The binder covered a mostly helical surface of a putative PIN family toxin from a Longimicrobium sp. toxin-antitoxin system, where nonpolar side chains lay between an arginine-rich edge and a lysine-rich loop.

Target sequence: MRLVLDTNVLIAAYATRGQCREILDHCLRAHEIVTAEVLLAELDEKLTRKLKFSVESAREVLSLLRSRVELVDPPPLDPPACRDPDDDWVLATAVEADCHCIVTGDKDLLVLHPFRTIAIIPPGSFWRWEASFTSLA

Starting sequence of the 94-residue minibinder: QNFAERFLESDDDDDEDVMKFYKLSFTKGLQFIAKVLGKDSPAYQKLLSMVQSAYALMDELGTENEDNLEEIFSAFNKIFIFILKVDFEIEENQ

In silico complex, binder last:
Amino acid sequence: MRLVLDTNVLIAAYATRGQCREILDHCLRAHEIVTAEVLLAELDEKLTRKLKFSVESAREVLSLLRSRVELVDPPPLDPPACRDPDDDWVLATAVEADCHCIVTGDKDLLVLHPFRTIAIIPPGSFWRWEASFTSLA
Amino acid sequence: QNFAERFLESDDDDDEDVMKFYKLSFTKGLQFIAKVLGKDSPAYQKLLSMVQSAYALMDELGTENEDNLEEIFSAFNKIFIFILKVDFEIEENQ
């Protein structure tokens, strides 16, 4: 499968581990994780503003992550779907990359499930969703 | 409850919560590296030294001065990045 893991899922996976880390490790082995420069810019802002990273430290984290994921360059989502335009970039990335799934805790995204052919699911539901997805295949 | 997920989704930028998040991250990083590589590994020993040095720095400087906070968070950033690099090395060997 091709997936987008949202910014907070990635940070939680690497910082505090738990269910997000188990999902990340599985997806790195069994699937393709996709992002875009516009989403990496969101990650950069979260690192600097929320986690108090210097510009240089945030740049280093982004450089390391770029080696682990596929990058796409989506056009803006048309029509827009979210109140927050930054959430539309998550959808636009998943659409451009032909993703099967977006894994997110963001309620503004979750209420849009399903978005076209793309599932939008929280981390706590990932394993049940993956099992049912492969059963349908 | 999952403090980290609530913290990351929150608009709250309380420095005490940021420090709590980092301390949780370092505890989880130490536990993970101990489990996968062992406490005698160079990676575990370096991480433990970095965490101890960062906590000693925080105790020396205090958290009430913004310049001191900046120095403390700089040390925390380096620890986060060290853990991330160890993560990627482990993933590459699996």

All structures and binding outcomes here were computed, and none was measured.

The binder's first helix lay against target Asn8, Ile11 and Ala12, and its second crossed target Ala15 to Arg17 and Leu51 to Phe53. Its fourth helix ran over target Tyr14, Phe53, Val61 and Leu64, with acidic side chains reaching Arg17, Arg21 and Arg68. This design served as the initial running best.

The p.Phe32Ile/p.Asp87Tyr variant of the binder was predicted to lose affinity. Binder Asp87 had formed salt bridges with target Arg17 and Arg21, whereas the uncharged tyrosine only packed against Tyr14 and Arg21. Binder residue 32 also shifted from target Arg17 to Arg21. Lost charge pairing was a plausible cause, though the changes were not separated.

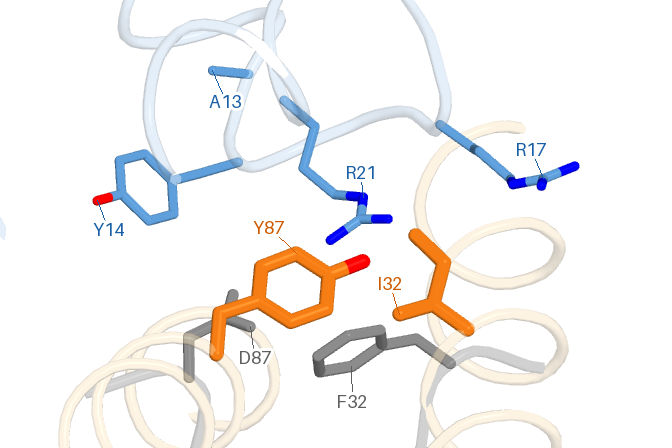
Changes p.Phe32Ile/p.Asp87Tyr beside target Tyr14, Arg17 and Arg21, with old side chains in gray, new ones in orange and target residues in blue. Throughout, dashed lines are the polar contacts of just the one model drawn; some don't hold up in repeat predictions, and the text doesn't count them.

Following p.Lys28Pro/p.Gly29Lys, modelled affinity decreased relative to the running best. Binder Pro28 kept the contact with target Arg17 but lost Thr16. Binder Lys29 hydrogen-bonded to the backbone of target Tyr14, yet brought positive charge close to Arg17 and Arg21. Either that repulsion or a proline straining the second helix could have been responsible.

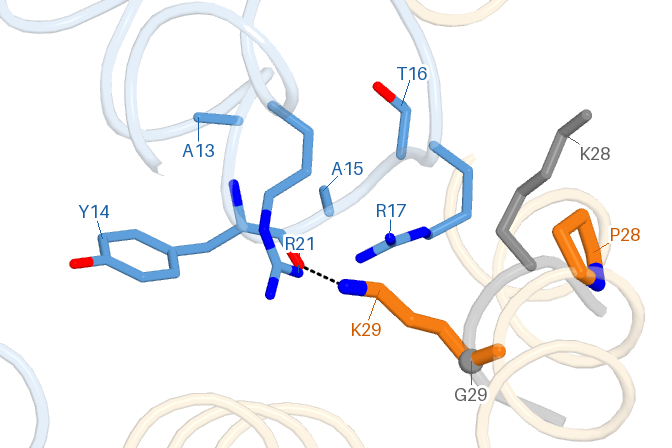
Changes p.Lys28Pro/p.Gly29Lys near target Tyr14, Thr16, Arg17 and Arg21.

The predicted effect of p.Phe80Leu/p.Ile81Tyr on binding was strongly detrimental. In the fourth helix, the smaller Leu80 no longer reached target Val61. Binder Ile81 had packed against target Phe53, Ser57, Glu60 and Val61, while tyrosine touched only Glu60 and Leu64. The pair apparently fitted the nonpolar patch less closely.

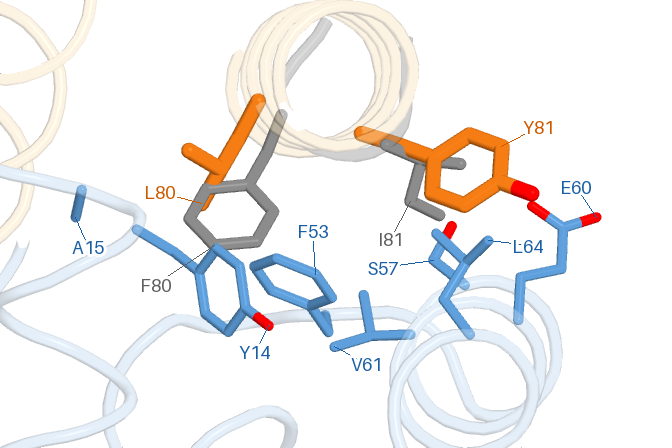
Changes p.Phe80Leu/p.Ile81Tyr against target Phe53, Glu60, Val61 and Leu64.

The p.Ser10Gln variant was expected to keep about the same affinity. This binder loop residue hydrogen-bonded to target Lys50 through its backbone before and after, which probably explained why the side chain mattered little. The candidate was not kept.

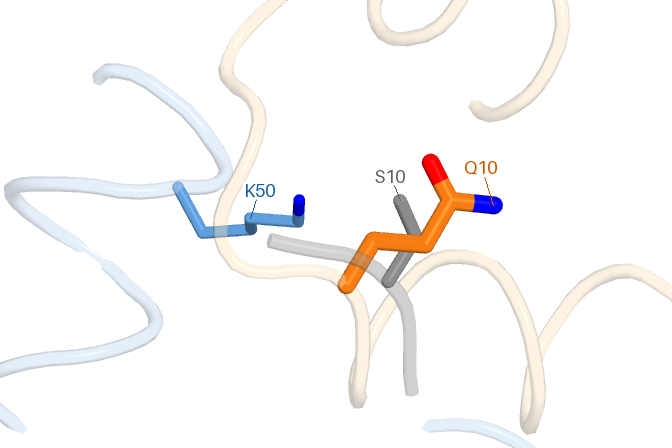
Change p.Ser10Gln next to target Lys50.

With p.Asp15Gly/p.Glu91Tyr, computed affinity stayed near that of the running best. Binder Asp15 had only grazed target Lys52, and glycine made no lasting contact. Tyr91, in the fourth helix, still packed against target Arg68 but gave up the salt bridges to Arg21 and Arg68. It also removed a negative charge near target Asp25, which may have offset the loss. Neither change was retained.

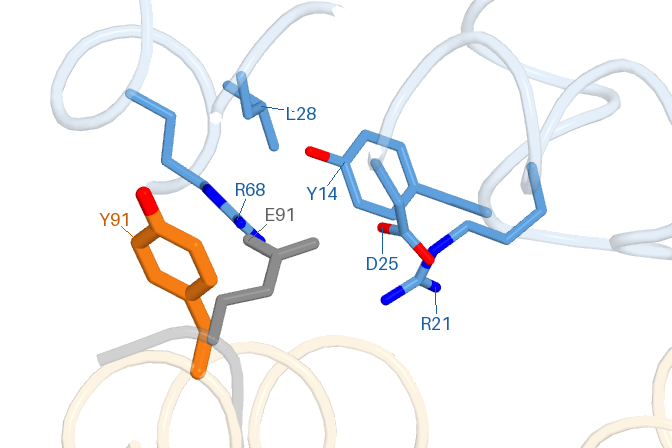
Change p.Glu91Tyr among target Arg21, Asp25 and Arg68.

The effect of p.Asp12Ser/p.Phe32Ile on binding was predicted to be detrimental. Binder Ser12 preserved the backbone hydrogen bond to target Lys50, and Ile32 still lay against target Arg17. Elsewhere, binder Asp13 lost its salt bridge to target Arg49, but the contacts offered no clear explanation.

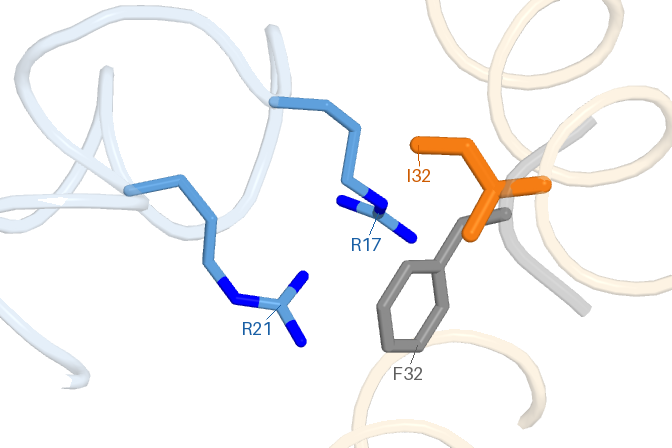
Change p.Phe32Ile near target Arg17 and Arg21.

The p.Leu84Met/p.Phe88Ile variant gained predicted affinity. In the fourth helix, Met84 kept the leucine's contacts with target Tyr14, Val61 and Leu64 and also reached Leu65. The smaller Ile88 stayed on target Leu64 and Arg68 but left Tyr14 and Leu65. A flexible methionine beside a less bulky neighbor may have fitted this nonpolar surface more comfortably. Both changes were carried forward in the new running best.

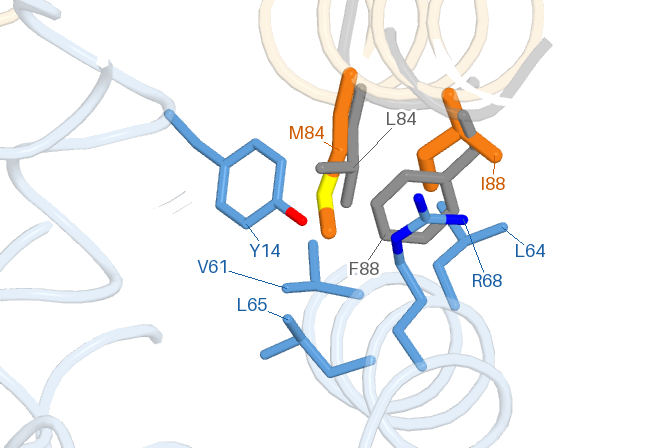
Changes p.Leu84Met/p.Phe88Ile over target Tyr14, Val61, Leu64, Leu65 and Arg68.

After p.Leu24Glu, modelled affinity was roughly maintained. Leu24, in the binder's second helix, had packed against target Thr16, whereas glutamate found no stable partner. That contact therefore seemed dispensable, and the running best stood.

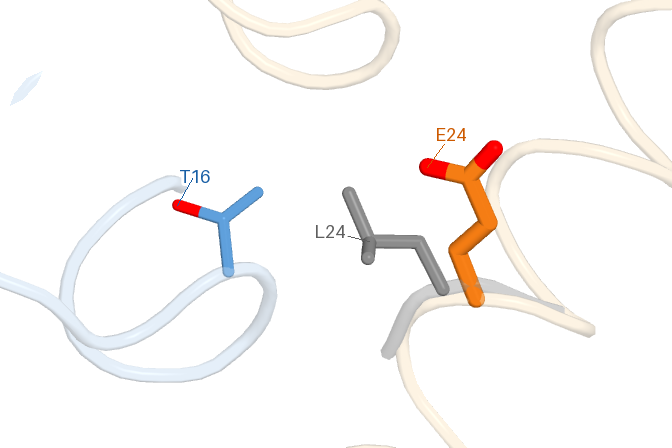
Change p.Leu24Glu near target Thr16.

The computed effect of p.Ile81Ala/p.Gln94Trp on binding was severely detrimental. Binder Ala81 touched only target Glu60, giving up Phe53, Ser57 and Val61. At the binder's C terminus, Gln94 had merely brushed target Arg29, and tryptophan made no steady contact. Lost packing at position 81 was the likelier cause, in line with the earlier tyrosine candidate, although neither candidate isolated it.

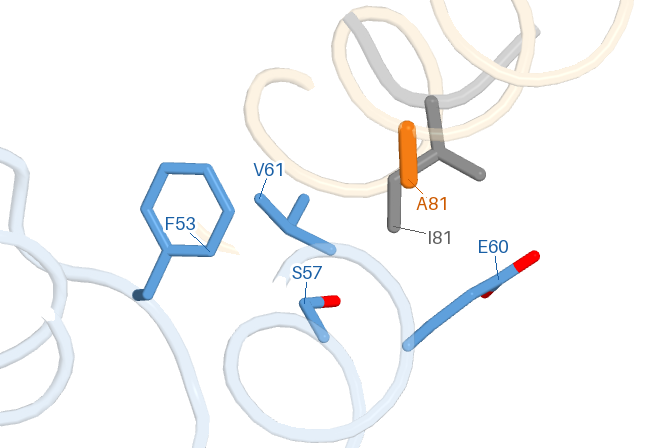
Change p.Ile81Ala facing target Phe53, Ser57, Glu60 and Val61.

The p.Phe32Ile/p.Asp87Asn variant was predicted to bind more weakly. Binder Ile32 remained on target Arg17. Binder Asn87, close to aspartate in shape but neutral, still packed against target Arg21 without the salt bridges to Arg17 and Arg21. This suggested a need for the charge, but p.Phe32Ile had appeared only in weaker candidates and could equally have contributed.

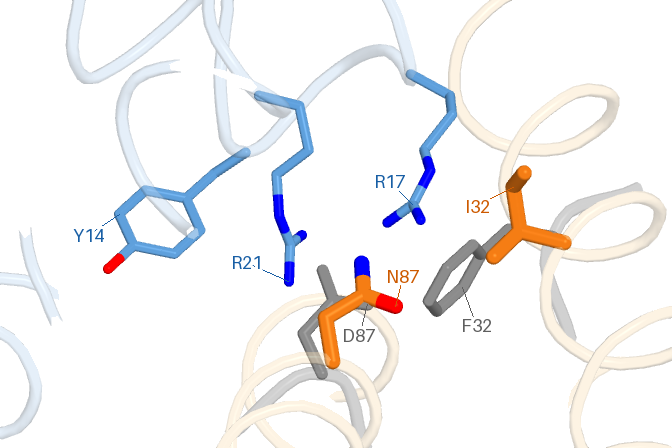
Changes p.Phe32Ile/p.Asp87Asn beside target Tyr14, Arg17 and Arg21.

Following p.Tyr22His/p.Met84Leu, predicted affinity held at about the level of the running best. Binder His22 kept the hydrogen bond to the backbone of target Leu51 but lost the tyrosine's packing on Leu51 and Phe53. Restoring binder Leu84 removed the contact with target Leu65. Methionine thus seemed inessential to the earlier gain, unless histidine had compensated. Tyr22 and Met84 were retained.

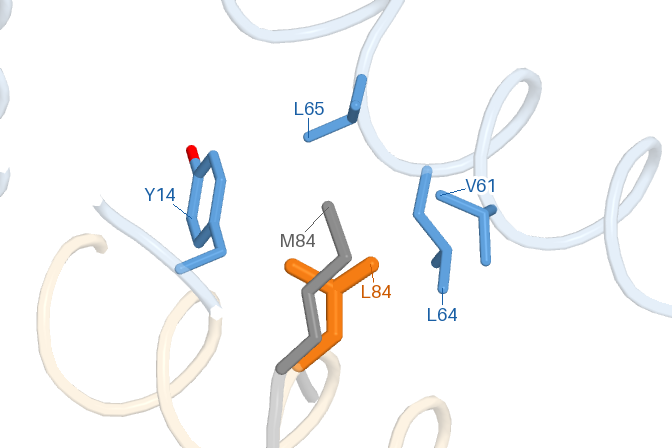
Change p.Met84Leu against target Tyr14, Val61, Leu64 and Leu65.

The modelled effect of p.Glu91Asp on binding was neutral. The shorter binder side chain still formed salt bridges with target Arg21 and Arg68 and still sat near the like charge of Asp25. The balance of attraction and repulsion was presumably similar, and Glu91 stayed.

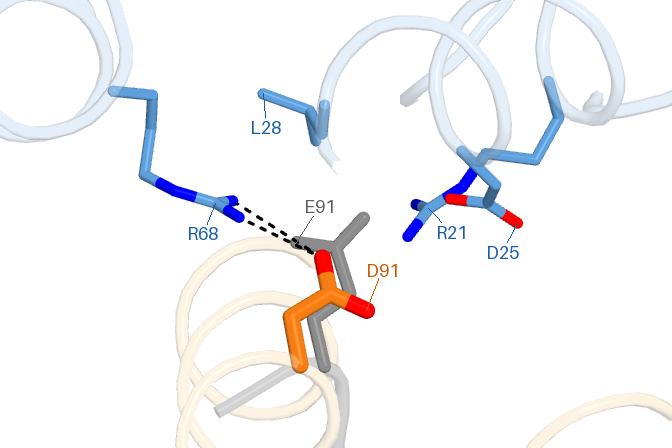
Change p.Glu91Asp among target Arg21, Asp25 and Arg68.

The p.Asp11Glu/p.Leu24Lys variant essentially kept its computed affinity. Binder loop residue 11 went from grazing target Arg49 to grazing Lys50. Binder Lys24 lost the contact with target Thr16, as glutamate had. Tolerance of either charge suggested that position 24 contributed little, and neither change was adopted.

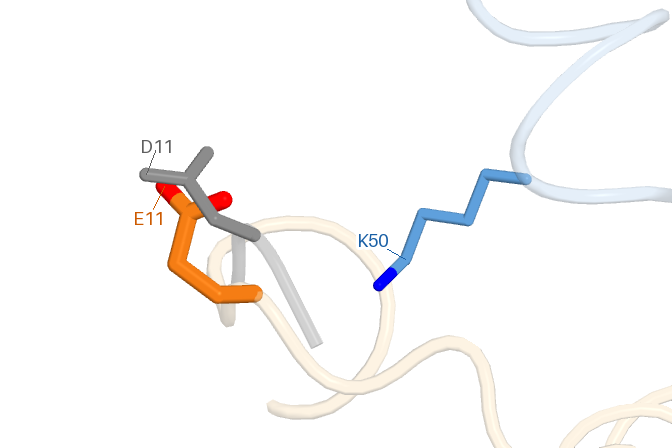
Change p.Asp11Glu near target Lys50.

With p.Leu8Ser, predicted affinity fell below that of the running best. Leu8, in the binder's first helix, had packed against target Asn8, Ile11 and Ala12 and made backbone hydrogen bonds to Asn8 and Lys46. Serine kept only the packing on Asn8. The leucine probably both covered this nonpolar spot and held the backbone in position for bonding.

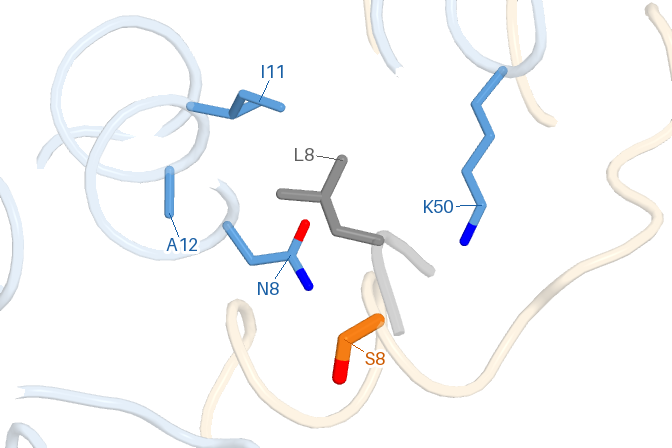
Change p.Leu8Ser beside target Asn8, Ile11 and Ala12.

The predicted effect of p.Lys28Glu on binding was favorable. Lys28, in the binder's second helix, had lain against target Thr16 and Arg17. Glutamate kept Thr16 and hydrogen-bonded to the backbone of Arg17. No salt bridge appeared at this position, so the benefit may have come from that bond and from placing negative charge beside an arginine-rich edge. This candidate became the running best.

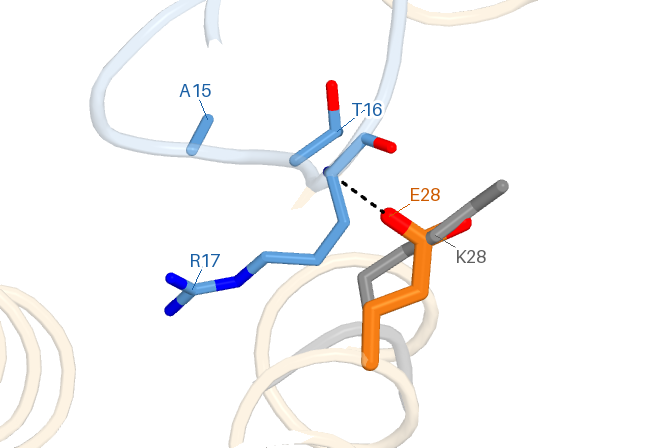
Change p.Lys28Glu next to target Ala15, Thr16 and Arg17.

The p.Glu9Thr/p.Asp87Trp variant was expected to lose affinity. Binder Glu9 had packed against target Asn8 and Gly105, while threonine scarcely reached Asn8. Binder Trp87 spread over target Ala13, Tyr14, Arg21 and Asp25 and hydrogen-bonded to Asp25, but forfeited the salt bridges to Arg17 and Arg21. Broader packing apparently could not replace the charge, though Thr9 may have shared the cost. The candidate was dropped.

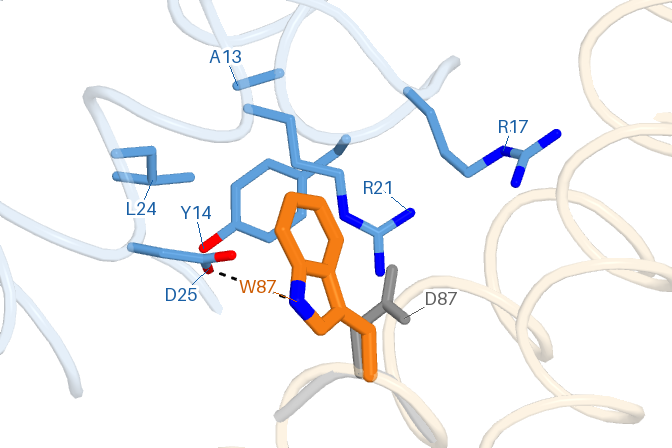
Change p.Asp87Trp among target Ala13, Tyr14, Arg17, Arg21 and Asp25.

The best design overall carried p.Lys28Glu/p.Leu84Met/p.Phe88Ile. It was predicted to bind far better than the starting design, with a confidently modelled interface.

Final sequence: QNFAERFLESDDDDDEDVMKFYKLSFTEGLQFIAKVLGKDSPAYQKLLSMVQSAYALMDELGTENEDNLEEIFSAFNKIFIFIMKVDIEIEENQ

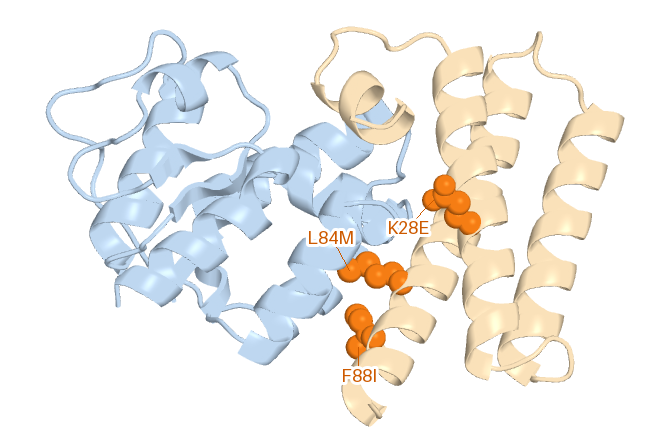
The final complex, with the target in pale blue, the binder in pale orange and the side chains that differed from the start as orange spheres.

Taken together, the predictions favored close nonpolar packing from binder Leu8 on target Ile11 and Ala12, and from Phe80 and Ile81 on target Phe53 and Val61. Methionine or leucine at binder position 84, beside Ile88, suited the surface around target Leu64. Along the arginine-rich edge, they favored binder Glu28 at the backbone of target Arg17 and Asp87 paired with Arg17 and Arg21, with Phe32 left in place. The evidence for positions 32, 80, 81, 84, 87 and 88 came only from combined changes. Binder positions 10, 24 and 91 tolerated the substitutions tried. The predictions argued against a small polar residue at position 8, reshaping the pair at 80 and 81, neutralizing position 87, and placing proline or positive charge in the second helix next to target Arg17.